Designing a minibinder against an IPExxxVDY family protein

The target is an IPExxxVDY family protein from Flavobacteriaceae, and the sequence used here may be a single domain of it.

Target sequence: MAIHRLLDDFEETEFTLIALHSHLEDYRLAYWLNKALNIRLSKAETIEIAAQKVFENFEWLNEQEDVMWNLVANTTYIQKKRRKAVFSLFEAEEQPVKGYLIPEMKKVDYFLKIDTEEMYLNISDITSKIQQIPNIITTYKVAANQLKSKTNLIF

The starting design is a helical minibinder of 77 residues: NNMSERAAEAWRKFLREEIGEEKLTAEKLRAMIEIYEEPEGFEKALEYFRKFGVKDEEELREIQKILFMLLMEMEAQ

Structure prediction before any mutation:
């Protein structure tokens, strides 16, 4: 309904979110996405959220179609603050601590975010093309409005 | 970091010796990427880049990153 669209202007942004499971490095995945989807992602400023978690981000603003594309890593590694060994009875073994952009979906390696207001997106077609990329384990649409951490995707 | 510095030096040596005075083009970068992405391409690239001072897979991955990032930057223009 038109009335719901007016409210979206002030309270919600509508975007498409696609999960990607892949062992590819972020720069290789961005390259293959560019080729498969005919888009032009390039390295952009990282996404930082609370607790100084910093996630790699590739971005393309298609100015002609007014569509913003983002490929964002779901995982980052946080430097663990060292506690003095005097508490060694309870000291956990030293290992990198993973931080997540969307902690409720820890198994997802990357998110592809597509932000447009009026452009129709054929999600089936997009995920089909992504799935043809070598080394994509799986990909699927995510209902972003159902995510507890969805505000981490507003950047 | 020391690995990044070694990879950058190897990349510069590759540019001097294999590209020379000609400008590196997106077409040449794409051709190199195709080699990397072939079956066993990473192993072949490691053997090739040893002559430019690359010691291991981690250093080659830094060169690979440079290659992909440079191509994406050129194509974004």
């Amino acid at each position: 309904m038109a009335i719901h669209r007016l409210l979206d202007d002030f309270e919600e942004t509508e975007f498409t979110l696609i999960a990607l499971h892949s062992h590819l490095e972020d720069y290789r995945l961005a390259y293959w996405l560019n080729k498969a989807l005919n888009i032009r992602l390039s390295k952009a400023e990282t996404i930082e959220i609370a607790a100084q978690k910093v996630f790699e981000n590739f971005e393309w603003l298609n100015e002609q179609e007014d569509v913003m594309w983002n490929l964002v890593a779901n995982t980052t590694y946080i430097q663990k603050k060292r506690r003095k060994a005097v508490f060694s009875l309870f000291e956990a073994e030293e290992q990198p601590v993973k931080g997540y952009l969307i902690p409720e979906m820890k198994k997802v390696d990357y998110f592809l975010k597509i932000d447009t207001e009026e452009m129709y997106l054929n999600i089936s077609d997009i995920t089909s093309k992504i799935q043809q990329i070598p080394n994509i384990i799986t990909t699927y649409k995510v209902a972003a409005n159902q995510l507890k951490s969805k505000t981490n995707l507003i950047f | 970091n020391n690995m990044s510095e070694r990879a950058a030096e190897a990349w510069r040596k590759f540019l001097r010796e294999e590209i020379g005075e000609e400008k590196l083009t997106a077409e040449k970068l794409r051709a190199m990427i195709e080699i990397y992405e072939e079956p066993e391409g990473f192993e072949k690239a490691l053997e090739y880049f040893r002559k430019f001072g690359v010691k291991d897979e981690e250093e080659l991955r830094e060169i690979q990153k440079i290659l992909f990032m440079l191509l994406m930057e050129m194509e974004a223009q």

The site centres on a helical stretch of the target that presents Y27, R28, A30, Y31, W32 and N34. Around it lie the loop residues E25, R40, L41, S42 and K43, and F58 on a strand. All structures and outcomes here are computed, not measured by experiment. Every replacement is made in the binder, and each design is compared with the working design, meaning the best one so far.

The first design combines Q64H and M69S in the binder's fourth helix. Q64 rests against target Y27, and M69 against target K43 and F58. Given this pair, the model expects greatly diminished binding. It cannot place the binder reliably, so there are no new contacts to read, and this design alone cannot say which replacement is responsible. Neither is kept.

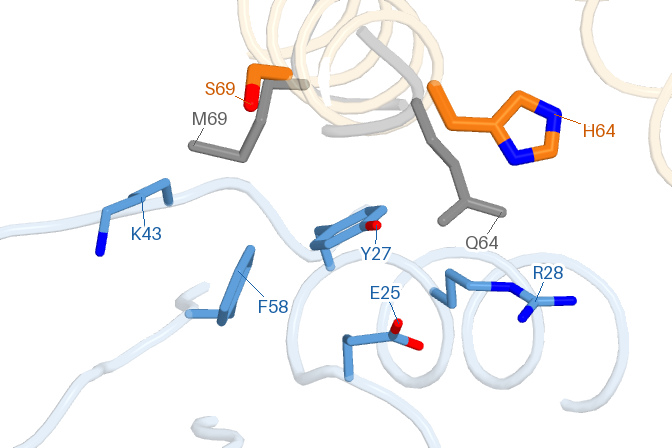
Q64H and M69S near target E25, Y27, R28, K43 and F58, with old side chains in gray, new ones in orange and target residues in blue. These views use one predicted model apiece and draw its polar contacts as dashes; the text counts only contacts that most of the models share.

The next design takes Q64H alone, again changing the glutamine that meets target Y27. In the calculation, this appears to boost binding, and it becomes the working design. H64 makes no lasting contact with the target, so the contacts do not explain the gain. The result does point to M69S as the earlier problem, probably because serine is too short and polar to cover target F58.

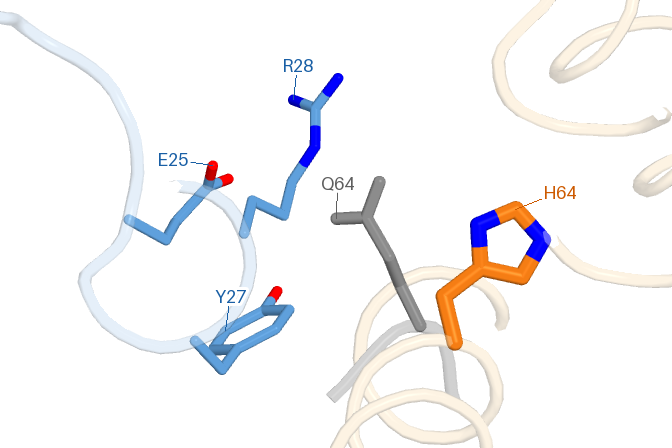
Q64H with target E25, Y27 and R28.

E37K, in the second helix, changes a glutamate that forms a salt bridge with target R28 and lies against W32. The predicted takeaway is that binding deteriorates sharply. No dependable bound arrangement emerges. Reversing the charge likely turns attraction to target R28 into repulsion, and E37 stays.

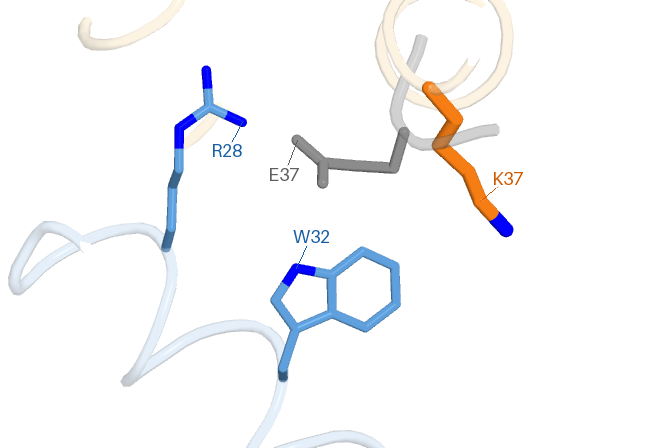
E37K with target R28 and W32.

K65A and F68L come together. K65 lies along target Y27, while the ring of F68 sits among target Y27, R28 and Y31. Applied to the working design, the pair is predicted to disfavor binding strongly. The binder's placement becomes uncertain. Both replacements shrink side chains that meet target Y27, which may leave too little packing there, but their effects cannot be separated. Both are dropped.

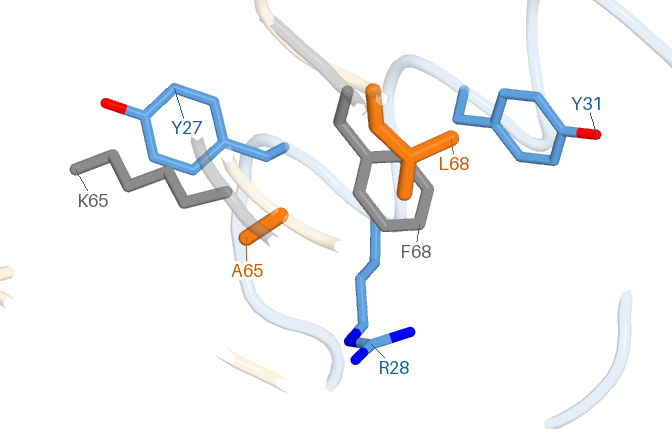
K65A and F68L with target Y27, R28 and Y31.

M72A changes a fourth-helix methionine that reaches target Y27, A30, S42 and F58. Against the target, the alanine form is predicted to perform far worse than the working design. A72 touches only target S42. A methyl group probably leaves this largely nonpolar recess unfilled, and the methionine is retained.

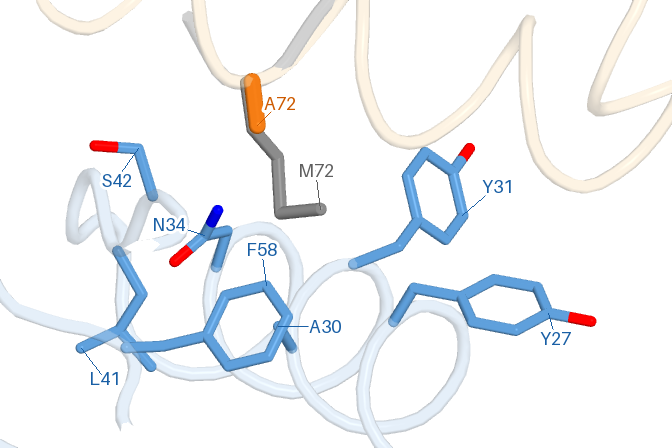
M72A among target Y27, A30, Y31, S42 and F58.

M72I puts a branched side chain in the same place among target Y27, A30, S42 and F58. With this replacement, the model expects essentially unaltered binding. I72 meets target Y31 and S42, and binder M69 picks up a contact with target Y27. Isoleucine seems to supply enough nonpolar bulk for an even trade, and the working design is unchanged.

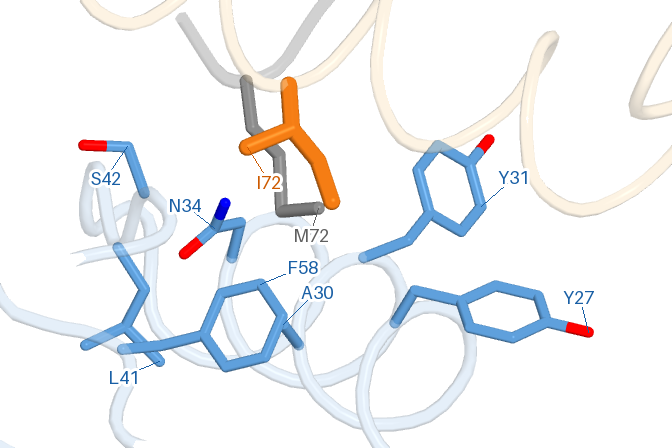
M72I among target Y27, A30, Y31, S42 and F58.

E75Q alters a glutamate near the end of the fourth helix that only grazes target R40. In the model, it appears to compromise binding and is set aside. Q75 grazes the same arginine. Since the shape hardly changes, the likely loss is the negative charge, which can attract an arginine without close contact.

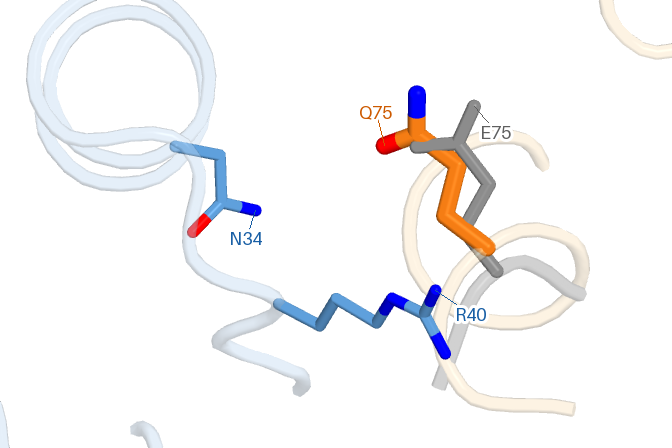
E75Q with target N34 and R40.

The next design pairs F42M with M72L. Binder F42, in the third helix, has no regular contact with the target, while M72 touches target Y27, A30, S42 and F58. Here the prediction is that binding improves, and both replacements enter the working design. M42 also stays clear of the target. L72 meets target A30, Y31 and F58, and binder M69 gains target Y27. Leucine may fit the recess well, but M42 could act through the binder's own packing, so the credit belongs to the pair.

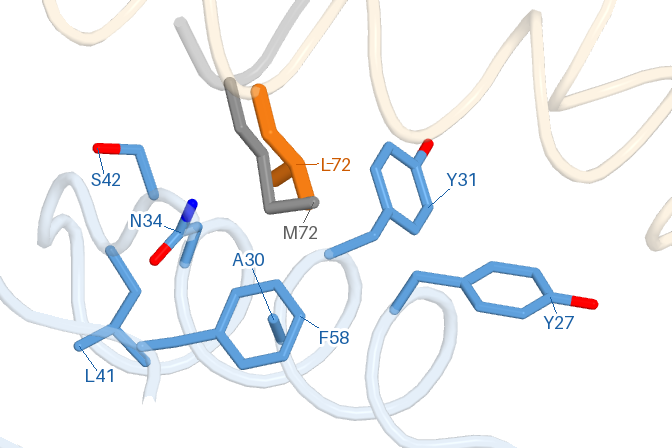
M72L among target Y27, A30, Y31, S42 and F58.

Y36R replaces a second-helix tyrosine that has no persistent contact with the target. Applied to the working design, it is roughly binding-neutral in the model and is not adopted. R36 brings its positive charge close to target R28, at no evident cost. Perhaps this flexible side chain is exposed enough for water to screen the repulsion.

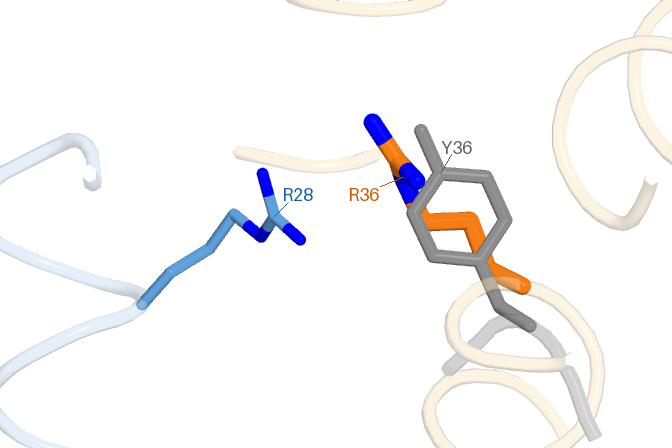
Y36R with target R28.

K65V changes the lysine lying along target Y27. The valine form is predicted to perform far worse than the working design and is discarded. V65 still touches target Y27, so keeping that contact is not enough. Valine is shorter and branches next to the backbone, which may both reduce coverage of the ring and destabilize the helix.

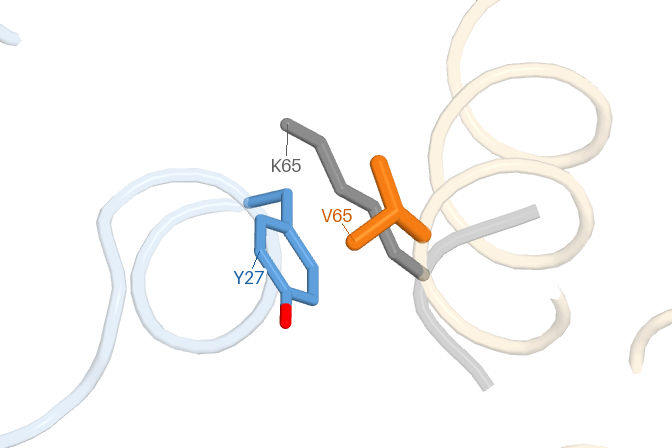
K65V with target Y27.

K65S tries a small polar residue at the same spot beside target Y27. Given serine, the model expects greatly diminished binding, and the lysine stays. S65 also remains in contact with target Y27. Like valine, it lacks lysine's length and charge and is less comfortable in a helix, and any of these could matter.

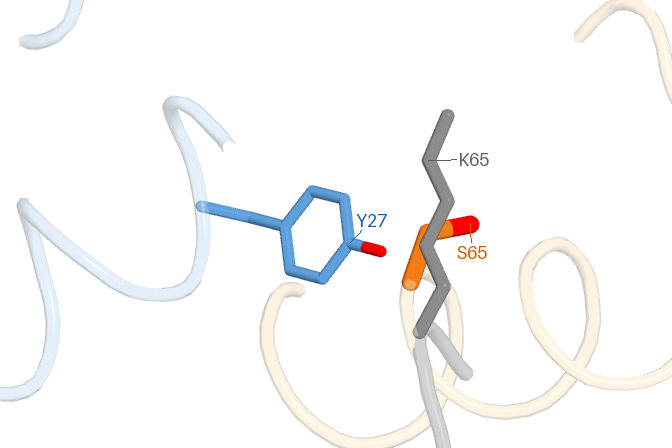
K65S with target Y27.

E75M returns to the glutamate at the fringe of target R40. By the calculation, it appears to compromise binding severely and is not kept. M75 brushes target N34 as well as R40. Both replacements here remove the charge, and the larger loss with methionine suggests that a greasy side chain suits this polar edge even less than an amide does.

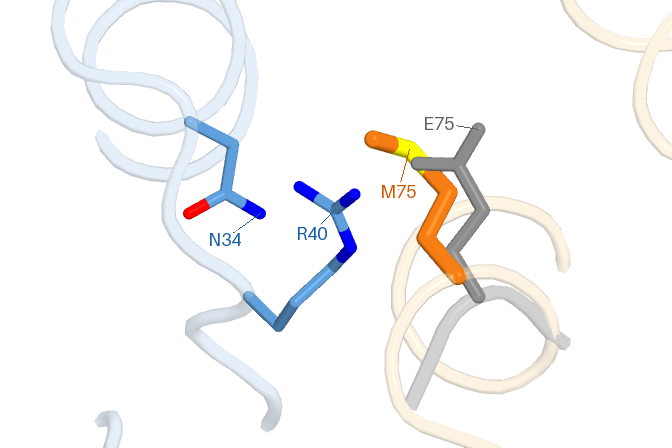
E75M with target N34 and R40.

L71D and L72I change neighbors in the fourth helix. L71 leans on target Y31, and L72 on target A30, Y31 and F58. The modelled takeaway is that binding deteriorates steeply, so both leucines stay. D71 still meets target Y31, while I72 touches only target S42. Isoleucine was tolerated in an earlier background, which casts suspicion on the carboxylate pressed against an aromatic ring, though neither replacement is isolated here.

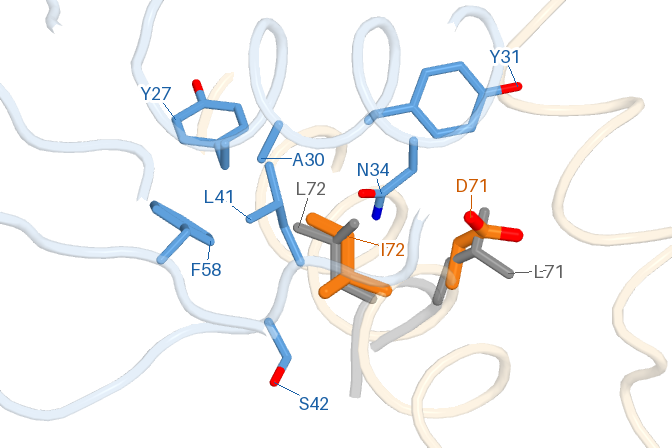
L71D and L72I among target Y27, A30, Y31, S42 and F58.

K65N is combined with L72F, changing the lysine on target Y27 and the leucine on target A30, Y31 and F58. Together they are predicted to disfavor binding heavily and are dropped. The model finds no trustworthy way to seat the binder. Other short residues at binder position 65 already fare poorly, and phenylalanine may crowd the recess, so either or both could be responsible.

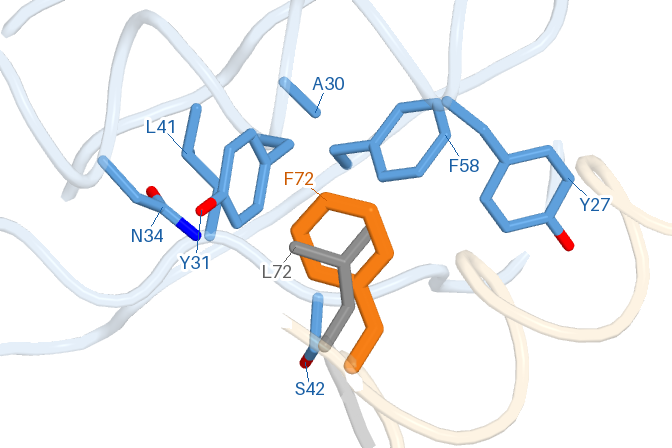
L72F among target Y27, A30, Y31, S42 and F58.

K65A now appears alone, trimming the side chain on target Y27 to a methyl group. This form is predicted to perform worse than the working design, and K65 remains. A65 still touches target Y27. The loss is milder than with valine or serine, which fits alanine supporting the helix while still lacking lysine's reach and charge. It also hints that F68L added to the earlier large loss, although the background has since changed.

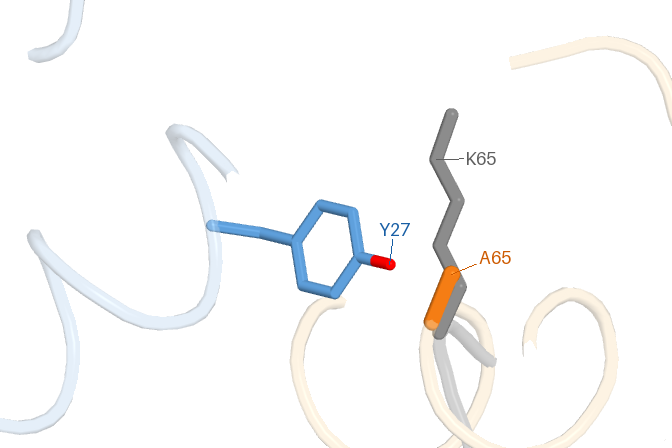
K65A with target Y27.

R61M changes a fourth-helix arginine that forms a salt bridge with target E25 in the starting design but only skims E25 and Y27 in the working one. The model expects binding to be about unaltered, and R61 is retained. M61 skims the same residues. The salt bridge seems to come and go, and probably contributes little.

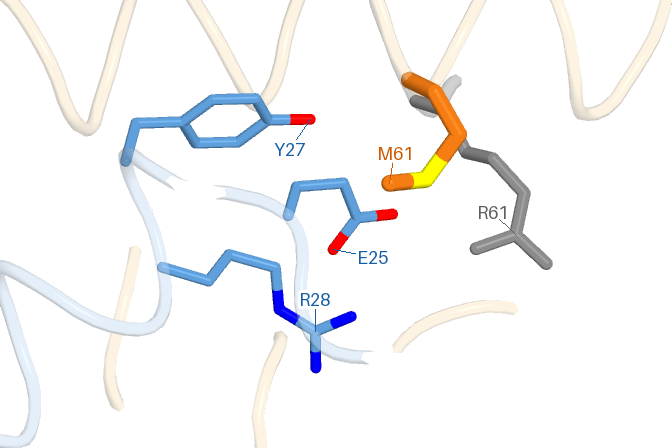
R61M with target E25, Y27 and R28.

F68Y adds a hydroxyl to the ring that sits among target Y27, R28 and Y31. In the prediction, it appears to boost binding greatly, and it joins the working design. Y68 keeps the same neighbors, and binder E37 gains a hydrogen bond to target W32. The hydroxyl may help organize the nearby polar groups while the ring preserves the packing, but no hydrogen bond from Y68 itself to the target is seen.

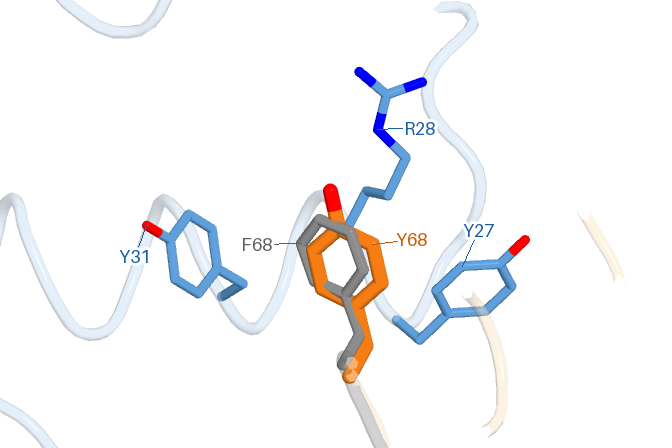
F68Y with target Y27, R28 and Y31.

This last design is the best overall. It carries F42M, Q64H, F68Y and M72L, has a confidently modelled interface, and is predicted to bind far better than the start.

Final sequence: NNMSERAAEAWRKFLREEIGEEKLTAEKLRAMIEIYEEPEGMEKALEYFRKFGVKDEEELREIHKILYMLLLEMEAQ

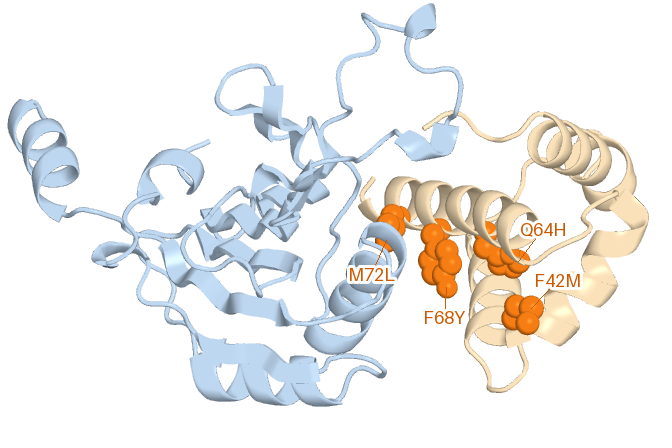
The final complex, with the target in pale blue, the binder in pale orange and the side chains that differ from the start as orange spheres.

For this target, the predictions favor a helix that covers its Y27, Y31 and F58 with substantial side chains. On the binder, that means tyrosine at 68, lysine at 65, methionine at 69 and a medium-sized nonpolar residue at 72, with leucine in the best design. Binder L71 and I33 add nonpolar cover for target Y31, though neither was varied alone. Around this core, the predictions favor glutamate at binder position 37, facing target R28 and W32, and at 75, near target R40. Histidine at 64 is preferred to glutamine for reasons the contacts do not reveal, while positions 36 and 61 tolerate the replacements tried. The predictions argue against a positive charge at 37, loss of the acid at 75, short side chains at 65 and alanine at 72, and, less directly, against serine at 69, leucine at 68 and aspartate at 71.